The target is an AraC family transcriptional regulator from Bacillaceae.

Target sequence: MTEHFAENLTIQQAANEVNFSPTYFSRIFKKETGHSFISYLTFVRIQKAVWLLRHTDQTIEKIAFEQGFNTPNYFSTIFKKVVGLSPSEYRATKEIIFI

Starting binder sequence: SSKKAARKYVFLQFELLGSTDDPKIQKKIIKNLEKIGKKHPELRERVSLIVEGYKNEPALRKIAYKAFGGNPEKIRAFFKAIKQ

A model of the two together, with the target as the first chain:
């Protein structure tokens, strides 16, 4: 189980921790939040990626895989959707953000 | 243009949201983002993703709290498992 989608594994982990089935966990999460757990997980991972881009020299590829994205291209697409810049564009502008 | 300024503002607010743990500051950032999303339809989807992400965590904490009877060690372990 080394090539698992981190999103699916995290749903199973979350449900198991609270002694819910994955199906029931998904239902109660959507009931309480109005949104899917995957949407929440995506937001959390993008927030961590923003921090890593600012505070480390890790490659975009390493950050994407550590945050549970299957590919750097998918990571970049989602990152840009949330942040408004690609990961490389975001990293490149950290010096000029205050201009 | 006001569209470029709004995009920059949303970008900066999202960055600030990730850099603070203060719920009062986070709530103010969310209110500001909601205002921008109403004024600028081209930013509505991005603003919604940010706002949804923020609002989901308190609801998840409520689910965890009820399931664990308020046990802080179990709640901490739960969020550690989710965020890793």

All structures and all effects of sequence edits described here are computed predictions, not measurements.

The first variant of the binder has methionine in place of Glu57 and isoleucine in place of Phe79, and is predicted to weaken binding. In the parent sequence, both positions lie on helices beside target Tyr40, which Glu57 rests against and Phe79 only grazes. The variant has no reliable pose, and neither edit can be singled out.

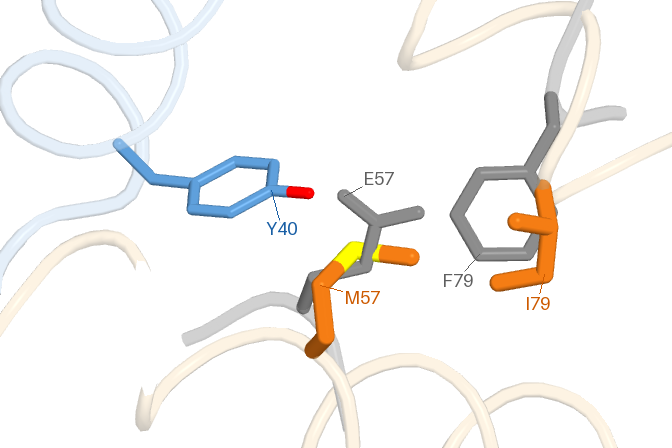
Met57 and Ile79 near target Tyr40, with old side chains in gray, new ones in orange and target residues in blue. In every panel, a dashed line is a polar contact in that particular model; only those that persist from model to model count as bonds in the text.

Alanine in place of Phe11, with aspartate in place of Glu57, is expected to reduce affinity. Phe11, on the binder's first helix, covers target Val83, Leu85 and Tyr90. Alanine probably leaves this hydrophobic patch exposed, although the shorter acid beside target Tyr40 may also matter.

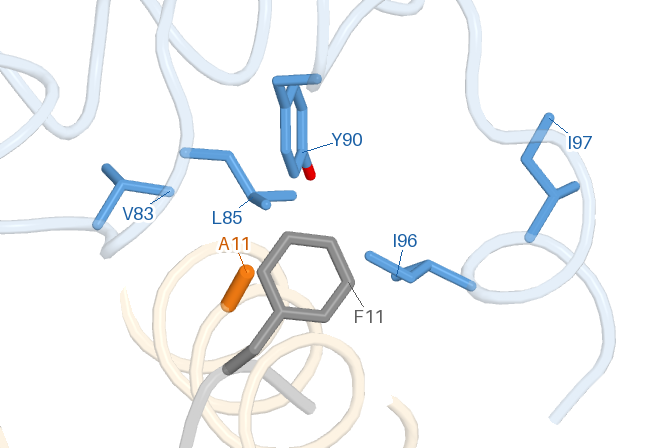
Alanine in place of Phe11, with target Val83, Leu85 and Tyr90.

Glutamine in place of Arg46 is predicted to improve binding. On the third helix, it keeps arginine's contact with target Val82 and adds a hydrogen bond to that residue's backbone. A neutral amide may suit this site near target Lys81 better than a positive charge, even though binder Phe14 loses some packing. This variant becomes the parent sequence.

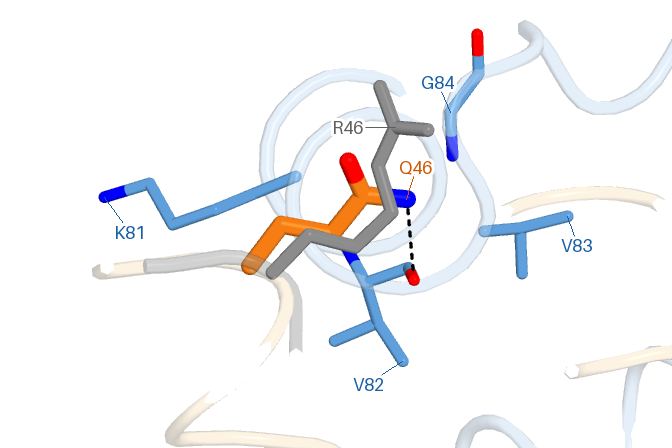
Glutamine in place of Arg46, with target Lys81, Val82, Val83 and Gly84.

The next variant has proline in place of Phe14, glutamine in place of Glu15, phenylalanine in place of Tyr54 and alanine in place of Leu60. It is predicted to impair binding. The edits remove a ring from target Val50 and Val83, a salt bridge to target Arg54, and bulk from target Phe29, Phe37 and Tyr40. Any of these losses could contribute, as could proline's disruption of the first helix.

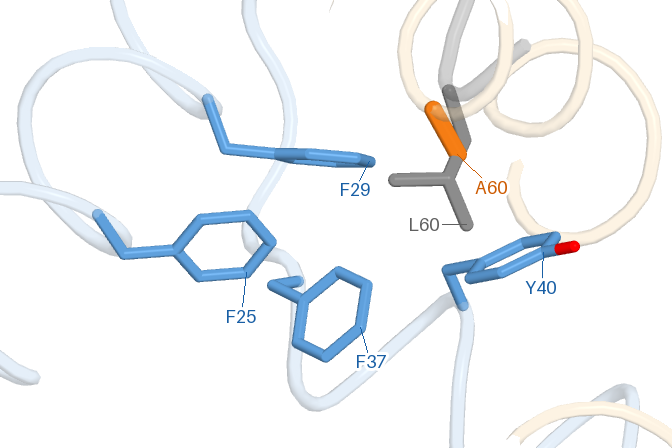
Alanine in place of Leu60, with target Phe25, Phe29, Phe37 and Tyr40.

With isoleucine in place of both Leu12 and Tyr54, arginine in place of Asn56 and leucine in place of Glu57, affinity is expected to fall sharply. Asn56 sits against target Phe29, Thr33 and Tyr40, where a long, charged side chain may fit poorly. No dependable pose emerges to separate this effect from the others.

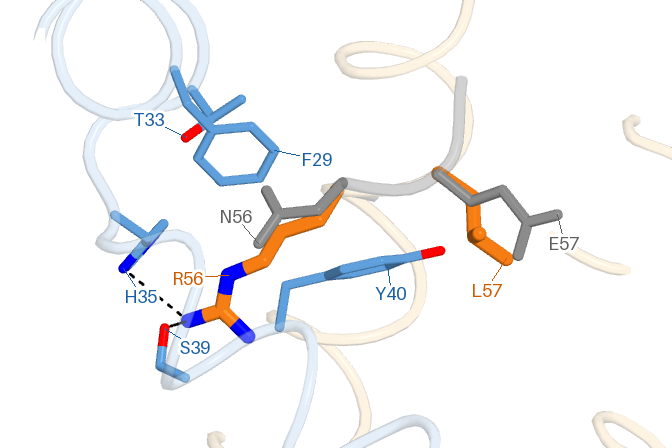
Arginine in place of Asn56 and leucine in place of Glu57, with target Phe29, Thr33, His35 and Tyr40.

Methionine in place of Gln46, paired with glutamine in place of Glu57, is predicted to weaken binding greatly. Methionine's side chain cannot donate the hydrogen bond to the backbone of target Val82. That loss is a plausible cause, since Glu57 makes only marginal contact in this parent sequence.

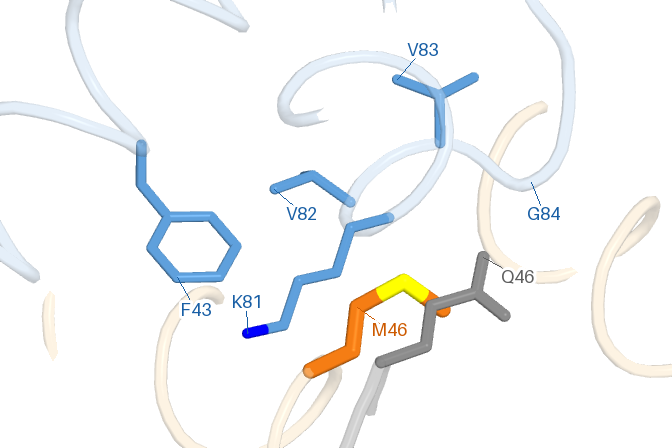
Methionine in place of Gln46, with target Lys81, Val82 and Val83.

A variant with glutamate in place of Leu49 and methionine in place of Gln84 is predicted to impair binding severely. Leu49 lies against target Lys81 and Val82, while Gln84, at the binder's end, scarcely reaches the target. The nearby lysine might seem to invite an acid, but nonpolar packing may matter more here.

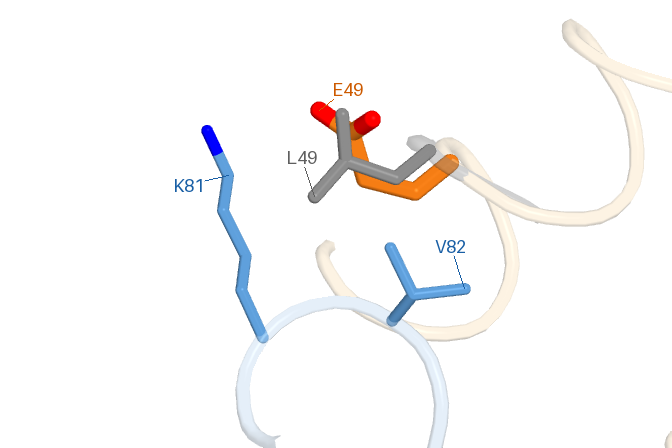
Glutamate in place of Leu49, with target Lys81 and Val82.

Tyrosine in place of Glu15 and phenylalanine in place of Leu60 are together expected to reduce affinity markedly. Glu15 forms a salt bridge with target Arg54 and a hydrogen bond with target Tyr90, and tyrosine removes its charge. Phenylalanine keeps position 60 hydrophobic, but the uncertain pose leaves its fit unknown.

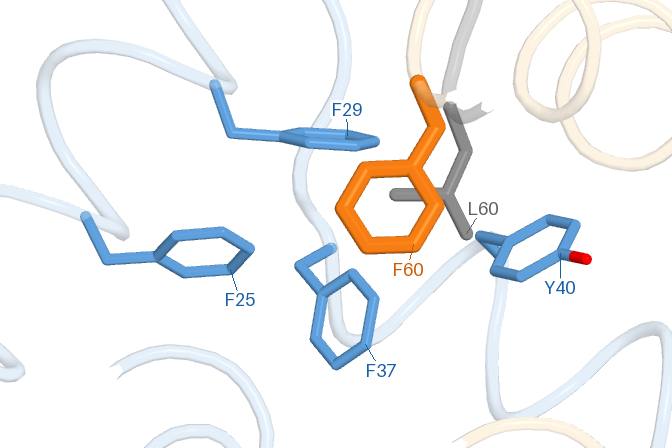
Phenylalanine in place of Leu60, with target Phe25, Phe29, Phe37 and Tyr40.

For proline in place of Ile50 with phenylalanine in place of Gly53, the prediction is much weaker binding. Both original residues lie only loosely against target Phe43. Proline may distort the third helix, which carries much of the interface, while the ring adds considerable bulk one turn away.

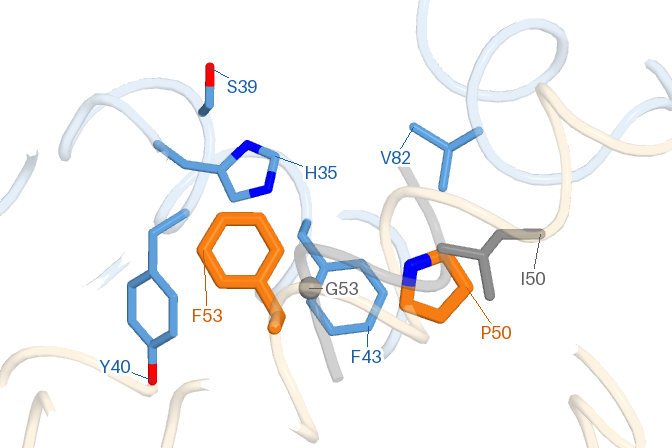
Proline in place of Ile50 and phenylalanine in place of Gly53, with target Tyr40, Phe43 and Val82.

Leucine in place of Lys8, valine in place of Glu45, glutamine in place of Glu57 and lysine in place of Leu60 are predicted to impair binding greatly. Valine cannot keep the salt bridge to target Lys81, and lysine brings a charge toward target Phe29, Phe37 and Tyr40. Both are likelier causes than the edits at positions 8 and 57, which have little or no contact.

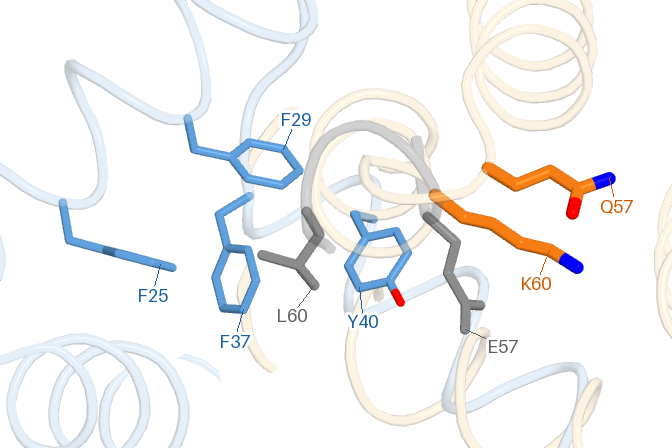
Lysine in place of Leu60 and glutamine in place of Glu57, laid onto the parent sequence's pose, with target Phe25, Phe29, Phe37 and Tyr40.

Valine in place of Ile75 and phenylalanine in place of Ala81, both on the fourth helix, are expected to enhance affinity. Position 75 makes no lasting contact with either side chain. Whereas alanine hardly reaches target Gln13, the ring lies against both Gln13 and Glu17 of the target, and binder Glu57 gains a hydrogen bond to target Tyr40. The added coverage may explain the gain, though it is not tested alone. Both edits enter the parent sequence.

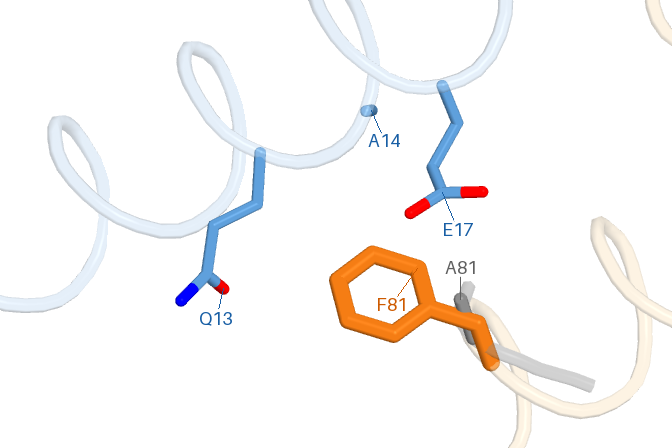
Phenylalanine in place of Ala81, with target Gln13, Ala14 and Glu17.

On its own, phenylalanine in place of Gly53 is predicted to weaken binding. The ring packs against target Tyr40, Phe43 and Val44, and binder Phe14 and Leu60 gain contacts, while binder Glu15 loses its packing on target Tyr90. These mostly added contacts do not explain the outcome.

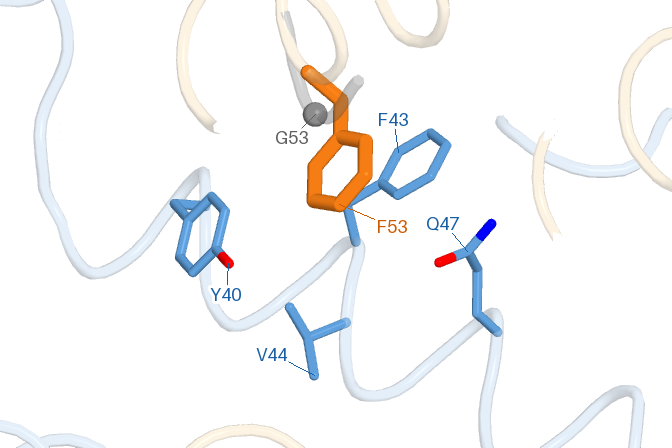
Phenylalanine in place of Gly53, with target Tyr40, Phe43, Val44 and Gln47.

Glutamate in place of Lys38, with leucine in place of Ile82, is expected to leave affinity essentially unchanged. Position 38 has no stable contact. Position 82 trades packing on target Ala14 for target Phe37 and adds a backbone hydrogen bond to target Arg45, apparently an even exchange. The parent sequence stays as it is.

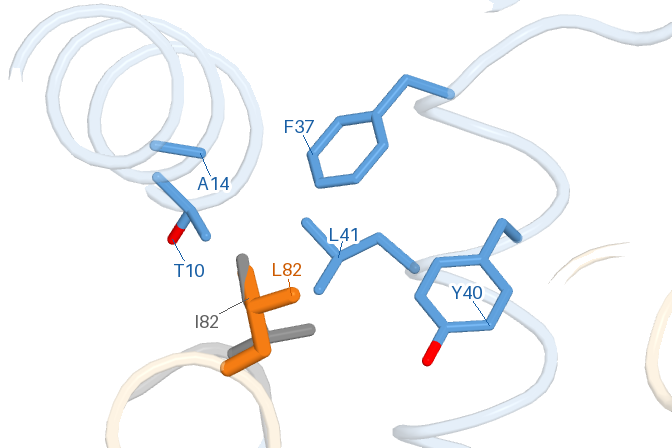
Leucine in place of Ile82, with target Thr10, Ala14 and Phe37.

Another variant has tyrosine in place of Glu45, Asn56 and Lys83, plus asparagine in place of Gln46. It is predicted to weaken binding substantially. The salt bridge to target Lys81 is no longer possible, and the shorter amide may not reach the backbone of target Val82 and Val83. Tyrosine at position 56 may also crowd target Phe29 and His35, but no credible pose confirms this.

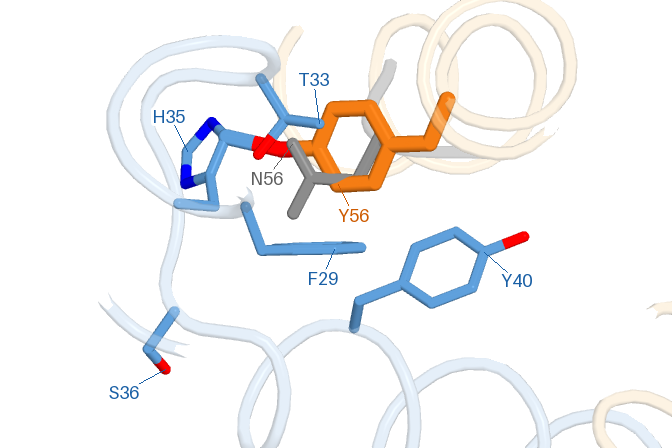
Tyrosine in place of Asn56, with target Phe29, Thr33, His35 and Tyr40.

Glutamine in place of Ser19 and lysine in place of Ala59 are predicted to strengthen binding. Gln19 just reaches target Phe98, and the longer Lys59 packs against target Thr33, which alanine only brushes. Binder Phe14 also regains contact with target Phe43, Ile46 and Gln47. The gain may come from either edit or this wider adjustment, and both edits are carried forward.

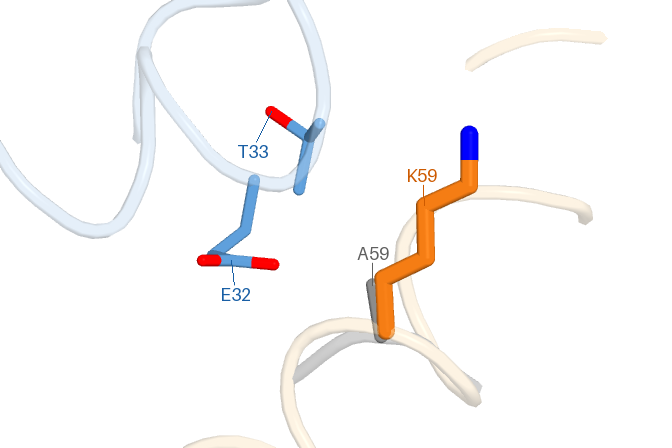
Lysine in place of Ala59, with target Glu32 and Thr33.

Asparagine in place of Phe14, tyrosine in place of Ile50, proline in place of Asn56 and valine in place of Ile82 are expected to reduce affinity steeply. Phe14 fills a largely hydrophobic site that includes target Phe43, Ile46, Val50, Val82 and Val83. A small polar residue probably cannot do the same, and proline may also disturb the third helix.

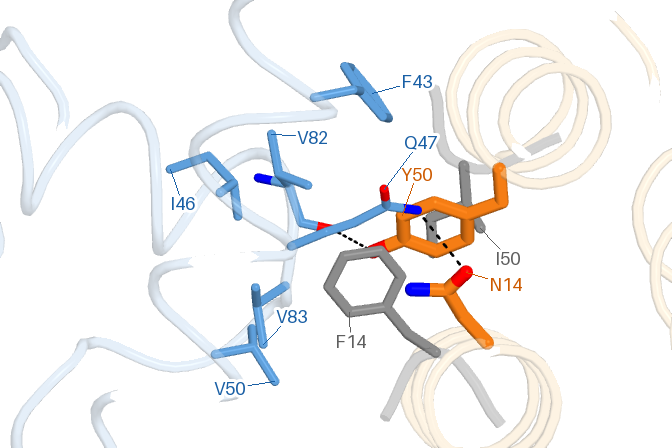
Asparagine in place of Phe14 and tyrosine in place of Ile50, with target Phe43, Ile46, Val50, Val82 and Val83.

Phenylalanine in place of Val10, Gly53 and Leu60, together with isoleucine in place of Asn56, is predicted to improve binding. Phe10 only skims target Val82 and Val83. Along the third helix, Phe53 meets target Tyr40 and Phe43, Ile56 spans target Phe29, Thr33, His35 and Tyr40, and Phe60 adds target Phe37 to leucine's contacts. Binder Glu15 switches its hydrogen bond from target Tyr90 to His55, and binder Glu45 loses its salt bridge. Phe53 and Phe60 each appear in earlier variants with weaker predicted binding, so their value may depend on the surrounding sequence, perhaps through a continuous hydrophobic face with Ile56. All four edits are kept.

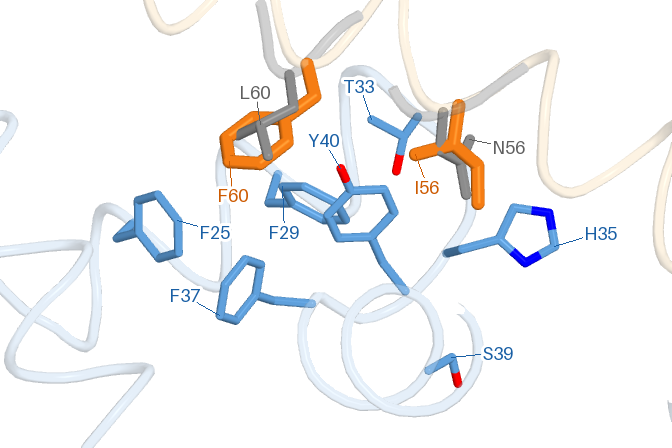
Phenylalanine in place of Leu60 and isoleucine in place of Asn56, with target Phe25, Phe29, Thr33, His35, Phe37 and Tyr40.

This variant is the best overall, with a confidently modelled interface and much stronger predicted binding than the starting design.

Final binder sequence: SSKKAARKYFFLQFELLGQTDDPKIQKKIIKNLEKIGKKHPELREQVSLIVEFYKIEPKFRKIAYKAFGGNPEKVRAFFKFIKQ

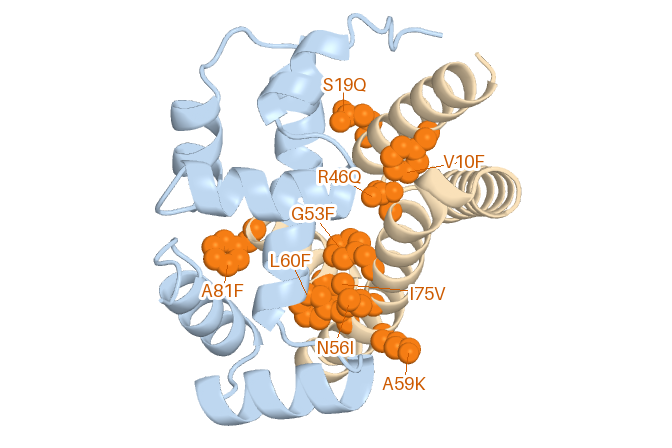
The final complex, with the target in pale blue, the binder in pale orange and side chains that differ from the start as orange spheres.

The predictions favor hydrophobic coverage along the target's helices. Binder Phe11 and Phe14 supply rings for the patch around target Val50, Val83 and Tyr90, and Leu49 lies against target Lys81. Phe53, Ile56 and Phe60, favored in combination, cover the aromatic surface that includes target Phe29, Tyr40 and Phe43, while Phe78 and Phe81 extend the interface toward target Gln13 and Glu17. Among polar residues, the clearest preference is glutamine over arginine at position 46, beside target Val82. Binder Glu15, Glu52 and Glu57 provide hydrogen bonds to target His55, His35 and Tyr40, respectively.

The predictions disfavor shrinking binder positions 11, 14 or 60, placing charges at 49, 56 or 60, replacing Glu15 or Glu57, and putting proline in the contacting helices, although this evidence comes from combined edits. They also caution against adding a ring at position 53 alone, since more contact does not always mean stronger predicted binding.